# Fitting a nanobody to DrrA

An aspartate sits on a loop of the target, just before a leucine-rich strand, offering a binder both a negative charge and backbone hydrogen bonds. The target is the daunorubicin/doxorubicin resistance ATP-binding protein DrrA from Thermodesulfobacteriota, possibly just one domain of it.

Target sequence: MDYVIEAENLRKTFGAFTAVDGITFRARRGECFGILGPNGAGKTSTIRMIYGFSPLSGGTLRVLGEDVTRRRSLRRVKYRIGVCQQDNNLDPELSVLQNLEVYASYFDIAAPKAAGRALELLRFIALENRRDTAVPELSGGLMRRLVLARALINEPDLLILDEPTTGLDPQ

Starting nanobody (VHH) sequence: DVQLVESGGGLVQPGGSLRLSCAASESIFKNRSLAWYRQGPGEQRELVAVIFGGGLTLYADSVKGRFTISRDNAKNMVYLLMSNLRPEDTAVYYCNRISEDPWGQGTQVTVSS

In silico complex, binder last:
């Protein structure tokens, strides 16, 4: 049975502080997957290691069959994951559309293709009418829709939802 | 080298149901997200539903509660079950990876009395 995430004795430290202390888990393809535990540093640190934002301090982690401790594997995995975190960094100086286009550039998507994809995704989440709106003008619910569209820009094969309290239908 | 073939469209009355099918090669299907799109007369192609390699599904607001995307990994098939169809669902429906060229022929769905 194929696992999409395999963690063994996964550890993350920040100096003397231990955020993740030797956890072991697996998530299978086709499962709704969640990391249970107290909200805070441990859950967020685990998600960041899976997404490739934060290096592990110990143990092993494989995501989509790739060992994320290796930089080339990490890059390949990063291109295949979308993340919707509660604490998302939208650029408040950019419009709705610009946030998506800038994010697309991180995945080496050419500008004409990025613009088309961004508009298509804004239509999907019913935000196309607001494409030129500055992010601080959005309601919290609309911001979370924008974060979802952003997470889809790179055509992910695995979508990770942290705190799925939006009006999304994650079926 | 990879083809996506849509089928299952047809003429149906409002309130009716249809099931669309998409056959994909194993290389495009395995561990990949797949999506249904539609393009109505004179409209831009729009994303309707996504199913991820991990099994999560997402839907456009216009079809939530009425459409269900699913996949059969053994057959390399993706399906779109459409229920309670409305005239505004009339479109050519396409299966593809998100925003990938080229597109197939699509399958026509027409909802009218």
């Amino acid at each position: 049975m194929d696992y999409v995430i395999e963690a063994e004795n996964l550890r993350k430290t920040f100096g003397a502080f231990t955020a993740v202390d030797g956890i072991t888990f697996r998530a299978r393809r086709g499962e709704c997957f969640g990391i249970l535990g107290p909200n805070g540093a441990g859950k967020t640190s685990t998600i960041r290691m899976i997404y490739g934002f934060s290096p592990l301090s110990g143990g092993t982690l494989r995501v989509l069959g790739e060992d994320v401790t290796r930089r080339r594997s990490l890059r390949r995995v990063k291109y295949r994951i979308g993340v919707c975190q509660q604490d998302n960094n939208l650029d408040p100086e950019l419009s709705v559309l610009q946030n998506l286009e800038v994010y697309a550039s991180y995945f080496d998507i050419a500008a004409p293709k990025a613009a088309g994809r961004a508009l298509e995704l804004l239509r999907f989440i019913a935000l196309e009418n607001r494409r030129d709106t500055a992010v601080p003008e959005l309601s919290g619910g609309l911001m979370r829709r924008l974060v979802l569209a952003r997470a889809l820009i790179n055509e992910p094969d695995l979508l990770i939802l942290d705190e799925p309290t939006t009006g999304l239908d994650p079926q | 080298d990879v083809q996506l073939v849509e089928s299952g469209g047809g003429l149906v009355q409002p309130g009716g149901s249809l099931r669309l099918s998409c056959a994909a090669s194993e290389s495009i299907f395995k561990n990949r997200s797949l999506a249904w799109y539609r393009q109505g007369p004179g409209e831009q192609r729009e994303l309707v539903a996504v199913i991820f390699g991990g099994g999560l599904t997402l839907y456009a607001d216009s079809v939530k509660g009425r459409f269900t995307i699913s996949r059969d990994n053994a057959k390399n098939m993706v399906y779109l079950l459409m229920s309670n169809l409305r005239p505004e669902d009339t479109a050519v429906y396409y299966c593809n990876r998100i925003s990938e060229d080229p597109w197939g022929q699509g399958t026509q769905v027409t909802v009218s009395s």

Numbering runs sequentially along each chain, without an antibody scheme. All structures and outcomes here are computed and may differ from real binding.

At the start, the binder's CDR1 meets that aspartate, the target's D157. CDR2 covers a hydrophobic patch including the target's F124, L152 and L159, and CDR3 lies near its E120 and E155. Each variant is compared with the parent, the best design so far.

## 1. R32G+G54N

If R32G+G54N goes into the binder, is the complex more or less stable? More stable, the model predicts.

In CDR1, glycine gives up the salt bridge from R32 to the target's D157. In CDR2, N54 trades glycine's backbone bond to the target's G30 for hydrogen bonds to the backbone of F33 and L159, and rests against C32 and L158. The binder's G53 takes over the bond to G30. Better anchoring of CDR2 may outweigh the lost salt bridge, though neither replacement is tested alone. This variant becomes the parent.

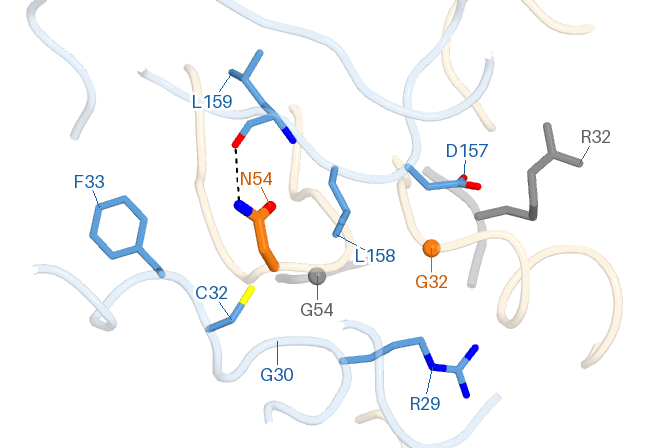
G54N and R32G near the target's F33, D157 and L159, with old side chains gray, new ones orange and target residues blue. Here and below, any dashes link polar atoms that lie close in one sampled model; only those that persist from model to model count as bonds in the text.

## 2. L56P+Y59M

Does L56P+Y59M make the binder less sticky? No, it is predicted to be about equally sticky.

The binder's L56 touches the target's F33, L159, L161 and P170, whereas proline keeps only L159. M59 loses tyrosine's contact with the target's Q171. A new backbone bond from the binder's D61 to the target's F124 may compensate. The parent stays.

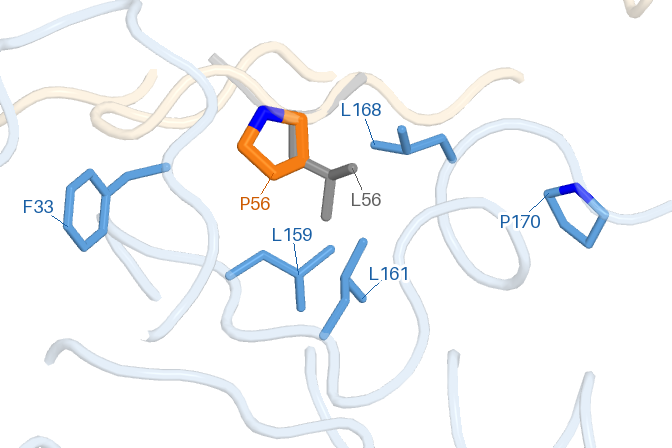
L56P beside the target's F33, L159, L161 and P170.

## 3. F52Y+G55Q

Can you tell whether F52Y+G55Q gains or loses affinity? It loses a great deal of predicted affinity.

The model cannot place this variant reliably, so only the parent offers clues. There, F52 nestles among the target's L152, P156, L158 and L159, where tyrosine's hydroxyl might lack a partner. Glutamine could also restrict the CDR2 turn at G55. Either could be responsible.

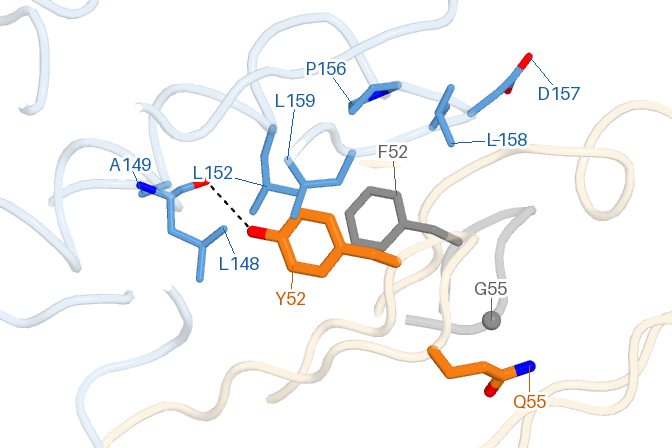
F52Y and G55Q with the target's L152, P156, L158 and L159.

## 4. G55R+E100L

Is G55R+E100L likely to strengthen binding? No, it is expected to weaken it.

Where glycine hardly meets the target, R55 bonds to the backbone of its G30 and lies along E31 and C32. In CDR3, L100 removes a negative charge near the target's E155. Both look helpful, so the contacts do not explain the loss. Perhaps the turn needs glycine's flexibility.

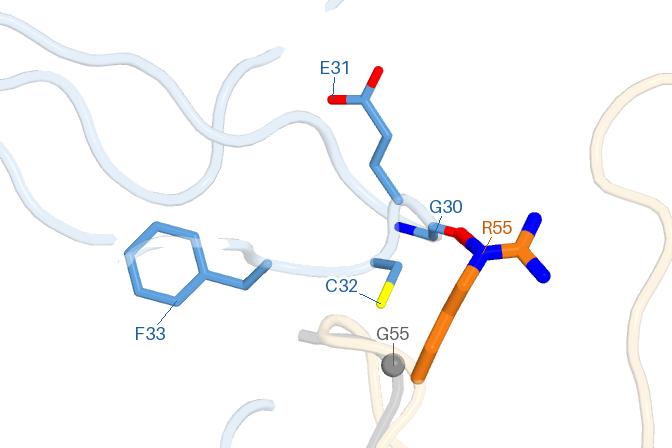
G55R next to the target's G30, E31 and C32.

## 5. S33H+L56M

Does S33H+L56M do anything to binding? Yes, the prediction is that it weakens it.

H33 keeps serine's hydrogen bond to the backbone of the target's P156 and adds contact with E155. M56 holds the target's L159 and L161 but loses F33 and P170. Since proline at 56 gives up more in a neutral variant, the bulkier histidine is the likelier cause.

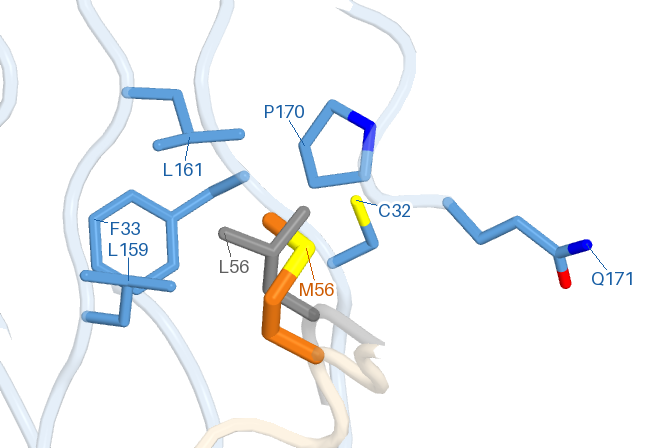
L56M facing the target's F33, L159, L161 and P170.

## 6. G32A+Y59N

Does G32A+Y59N reduce affinity? Yes, computed affinity decreases.

A32, like glycine, only grazes the target's D157, and N59 loses the contact with Q171. The binder's S33 gains hydrogen bonds to D157, so the contacts give no clear explanation. Losing Q171 is tolerated in variant 2, which hints that CDR1 may prefer glycine at 32.

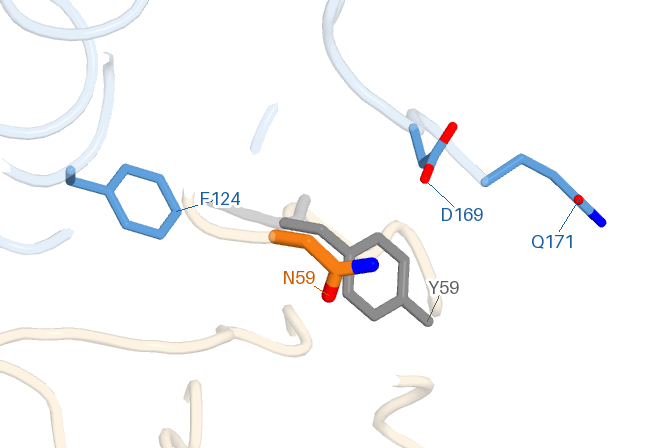
Y59N near the target's F124, D169 and Q171.

## 7. G53A+S99R

With G53A+S99R, would the complex be more or less stable? About equally stable, by prediction.

A53 preserves glycine's backbone bonds to the target's G30 and D157, suggesting room for a side chain. In CDR3, R99 exchanges serine's hydrogen bond to the target's E120 for contact with E155, apparently an even trade. The parent stays.

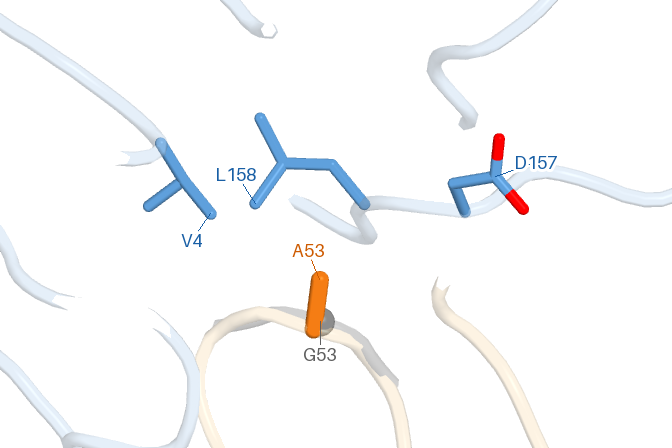
G53A beside the target's V4, D157 and L158.

## 8. S33N+N54Y

Does the binder become less sticky with S33N+N54Y? Yes, it is modelled as far less sticky.

N33 still bonds to the target's P156. Y54 keeps a bond to the target's L159 but loses the backbone pairing with F33, and the binder's G53 lets go of D157. The large ring may be pushing CDR2 out of position, though N33 could contribute.

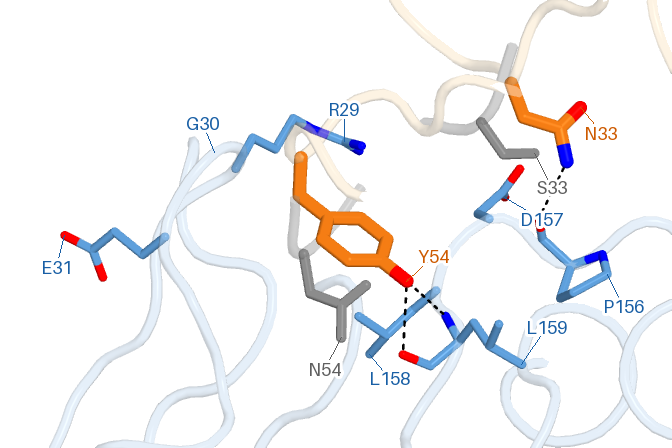
N54Y and S33N with the target's G30, P156, D157 and L159.

## 9. L56Q+E100R

Does L56Q+E100R gain or lose affinity? Neither, as predicted affinity hardly moves.

Q56 still lies against the target's L159 and L161, while releasing F33 and P170. R100 removes the like-charge pairing with the target's E155 but forms no salt bridge there. Position 56 seems to accept a polar, uncharged side chain. The parent stays.

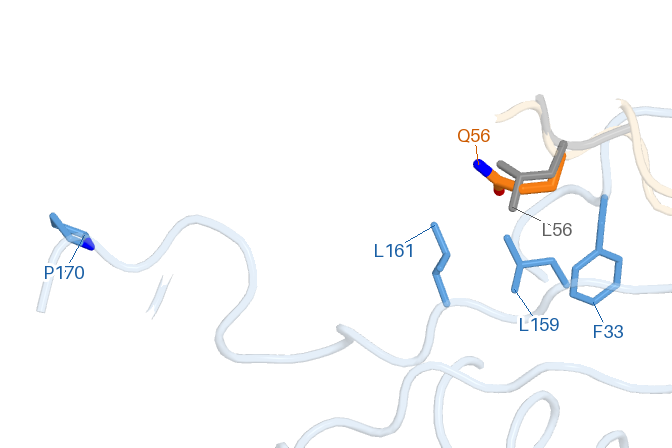
L56Q near the target's F33, L159, L161 and P170.

## 10. G32T+L58F

Is G32T+L58F likely to tighten binding? No, it is expected to weaken it sharply.

No dependable complex emerges. The parent's L58 fits among the target's F124, L148, L152 and L159, a hydrophobic pocket that phenylalanine may overfill. Branched threonine might also strain CDR1 where glycine sits.

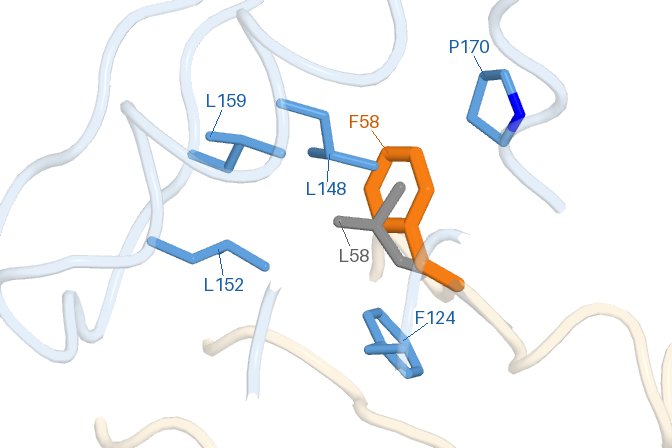
L58F among the target's F124, L148, L152 and L159.

## 11. N54Y+L58F

Does N54Y+L58F affect binding at all? Yes, it greatly weakens predicted binding.

Again the binder finds no convincing placement. Rings replace both the asparagine that bonds to the target's backbone and the leucine in the pocket. Each replacement also fares badly with a different partner, which suggests crowding at both positions without isolating either.

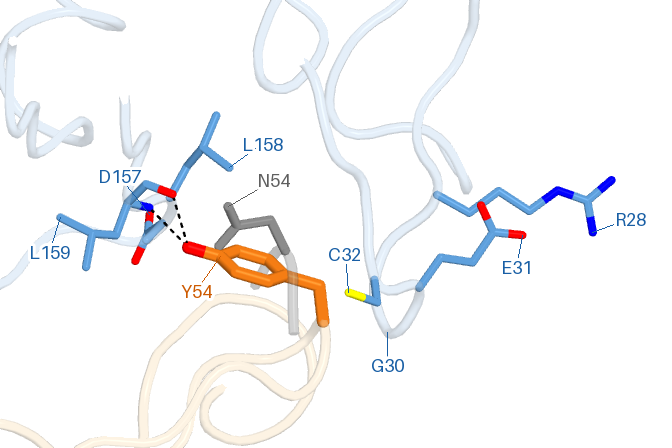
N54Y near the target's G30, C32, L158 and L159.

## 12. G53L+L56Q

Does G53L+L56Q lower affinity? No, affinity increases in the model.

L53 keeps the backbone bonds to the target's G30 and D157 and adds side-chain contact with V4, R29 and D157. The binder's N31 and S33 gain bonds to the target's R80 and D157, respectively. Q56 makes the same contacts as in neutral variant 9, so leucine filling space beyond alanine's reach is the likelier source of the gain. This variant becomes the parent.

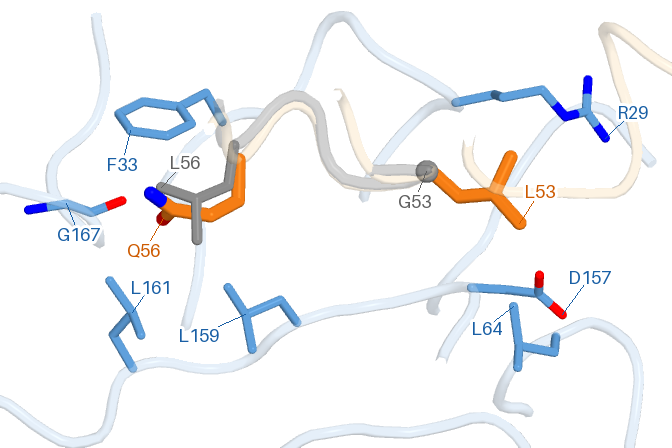
G53L and L56Q with the target's R29, D157, L159 and L161.

## 13. Q56E+L58D

If Q56E+L58D goes in, is the complex more or less stable? Much less stable, according to the prediction.

The model settles on no trustworthy arrangement. In the parent, Q56 touches the target's L159 and L161, and L58 occupies the pocket by F124. Carboxylates here would probably shed water without finding a compensating charge.

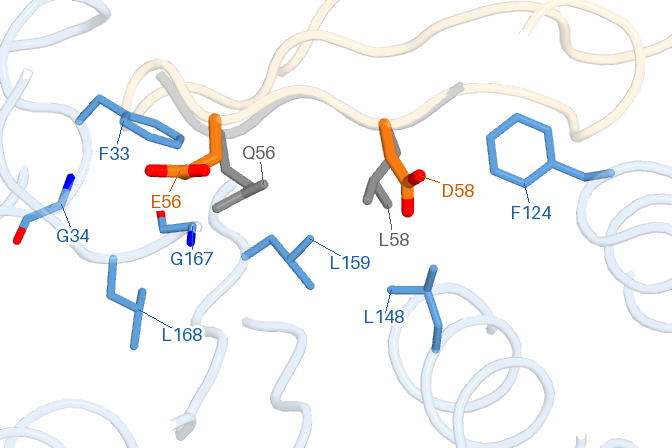
L58D and Q56E near the target's F124, L148 and L159, with the variant laid onto the parent's pose.

## 14. N54G+Q56L

Is the N54G+Q56L variant less sticky? No, its computed stickiness is about the same.

Both replacements restore starting residues. G54 loses asparagine's bond to the target's L159, while L56 touches L159 and L161 just as glutamine does. With L53 present, asparagine seems dispensable, unless L56 offsets its loss. The parent stays, keeping N54 and Q56.

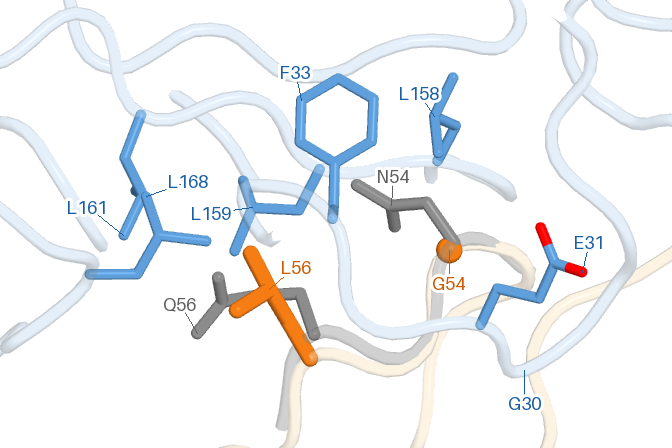
N54G and Q56L beside the target's F33, L158, L159 and L161.

## 15. F29I+F52M

Would you say F29I+F52M gains or loses affinity? It is predicted to lose affinity.

The binder's F29 only brushes the target's R29, and isoleucine makes no lasting contact. M52 retains the target's P156 and L159 but loses L152, D157 and L158. A flexible chain probably fills this hollow less well than a ring. The binder's N31 and N73 also lose hydrogen bonds, so I29 may be unsettling nearby loops.

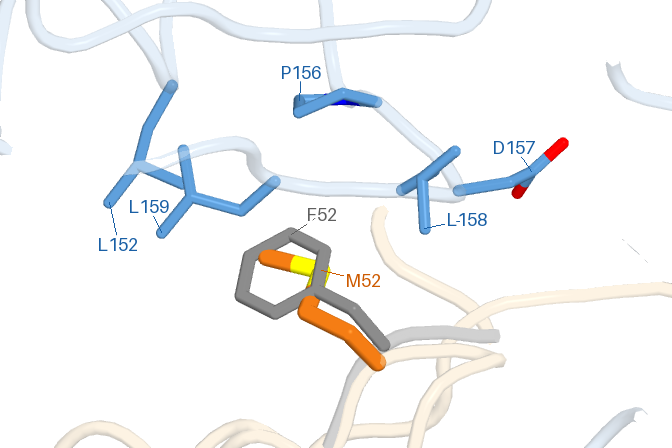
F52M among the target's L152, P156, D157, L158 and L159.

## 16. S33G+L58D

Is S33G+L58D likely to improve binding? No, a severe weakening is expected.

The binder's position becomes uncertain. Glycine removes the hydroxyl with which S33 bonds to the backbone of the target's P156 and D157. Aspartate again brings charge to the hydrophobic pocket, a plausible cause shared with variant 13.

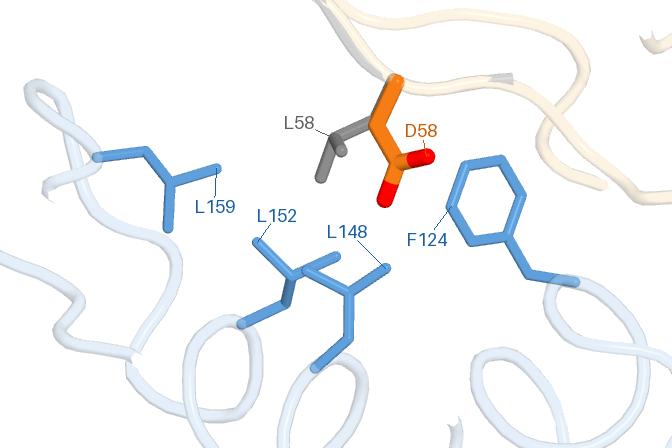
L58D by the target's F124, L148, L152 and L159, with the variant laid onto the parent's pose.

## 17. L58V+I98R

Does L58V+I98R do anything to binding? Yes, it strengthens it in the prediction.

The smaller V58 keeps the target's F124 and L148 while releasing L152 and L159. In CDR3, R98 retains isoleucine's contact with the target's E155 and adds a hydrogen bond to its backbone, as does the binder's S99. A better anchored CDR3 may explain the gain, but valine's share is unknown. Both replacements are kept.

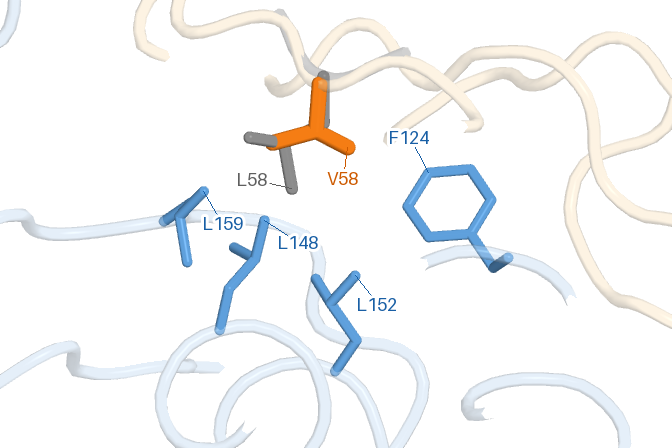
L58V with the target's F124, L148, L152 and L159.

## What this target wants

Variant 17 is the best design overall, carrying R32G+G53L+G54N+L56Q+L58V+I98R. Its interface is modelled with confidence, and its predicted binding is far better than the start's.

Final sequence: DVQLVESGGGLVQPGGSLRLSCAASESIFKNGSLAWYRQGPGEQRELVAVIFLNGQTVYADSVKGRFTISRDNAKNMVYLLMSNLRPEDTAVYYCNRRSEDPWGQGTQVTVSS

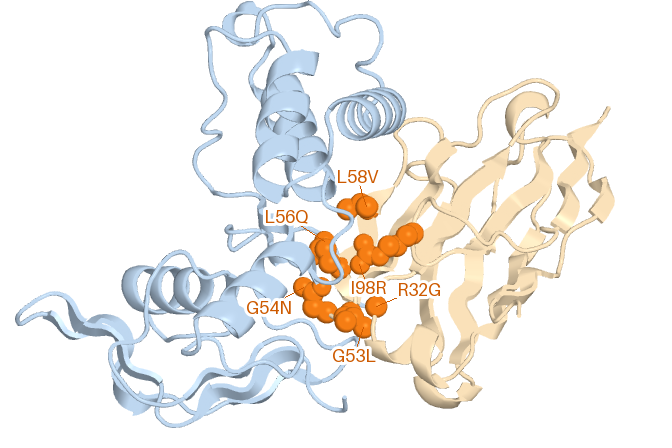
The whole final complex, target pale blue and binder pale orange, with side chains that differ from the start as orange spheres.

The predictions favor an interface centred on CDR2. They prefer phenylalanine at binder position 52, against the target's L152, P156 and L159, and leucine at 53, whose backbone pairs with G30 and D157. Position 54 takes asparagine or glycine, 55 does best as glycine, and 56 tolerates leucine, glutamine or proline. Position 58 suits a modest aliphatic side chain, valine or leucine, against the target's F124 and L148.

Around this core, they favor glycine at binder position 32, serine at 33 and arginine at 98 beside the target's E155. In the final model, the binder's D61, R97 and E100 form salt bridges with the target's R145, D157 and K113, respectively.

They disfavor aromatic rings at 54 and 58, negative charge at 58, and replacing S33 or F52. Because every variant pairs two replacements, these preferences remain inferences.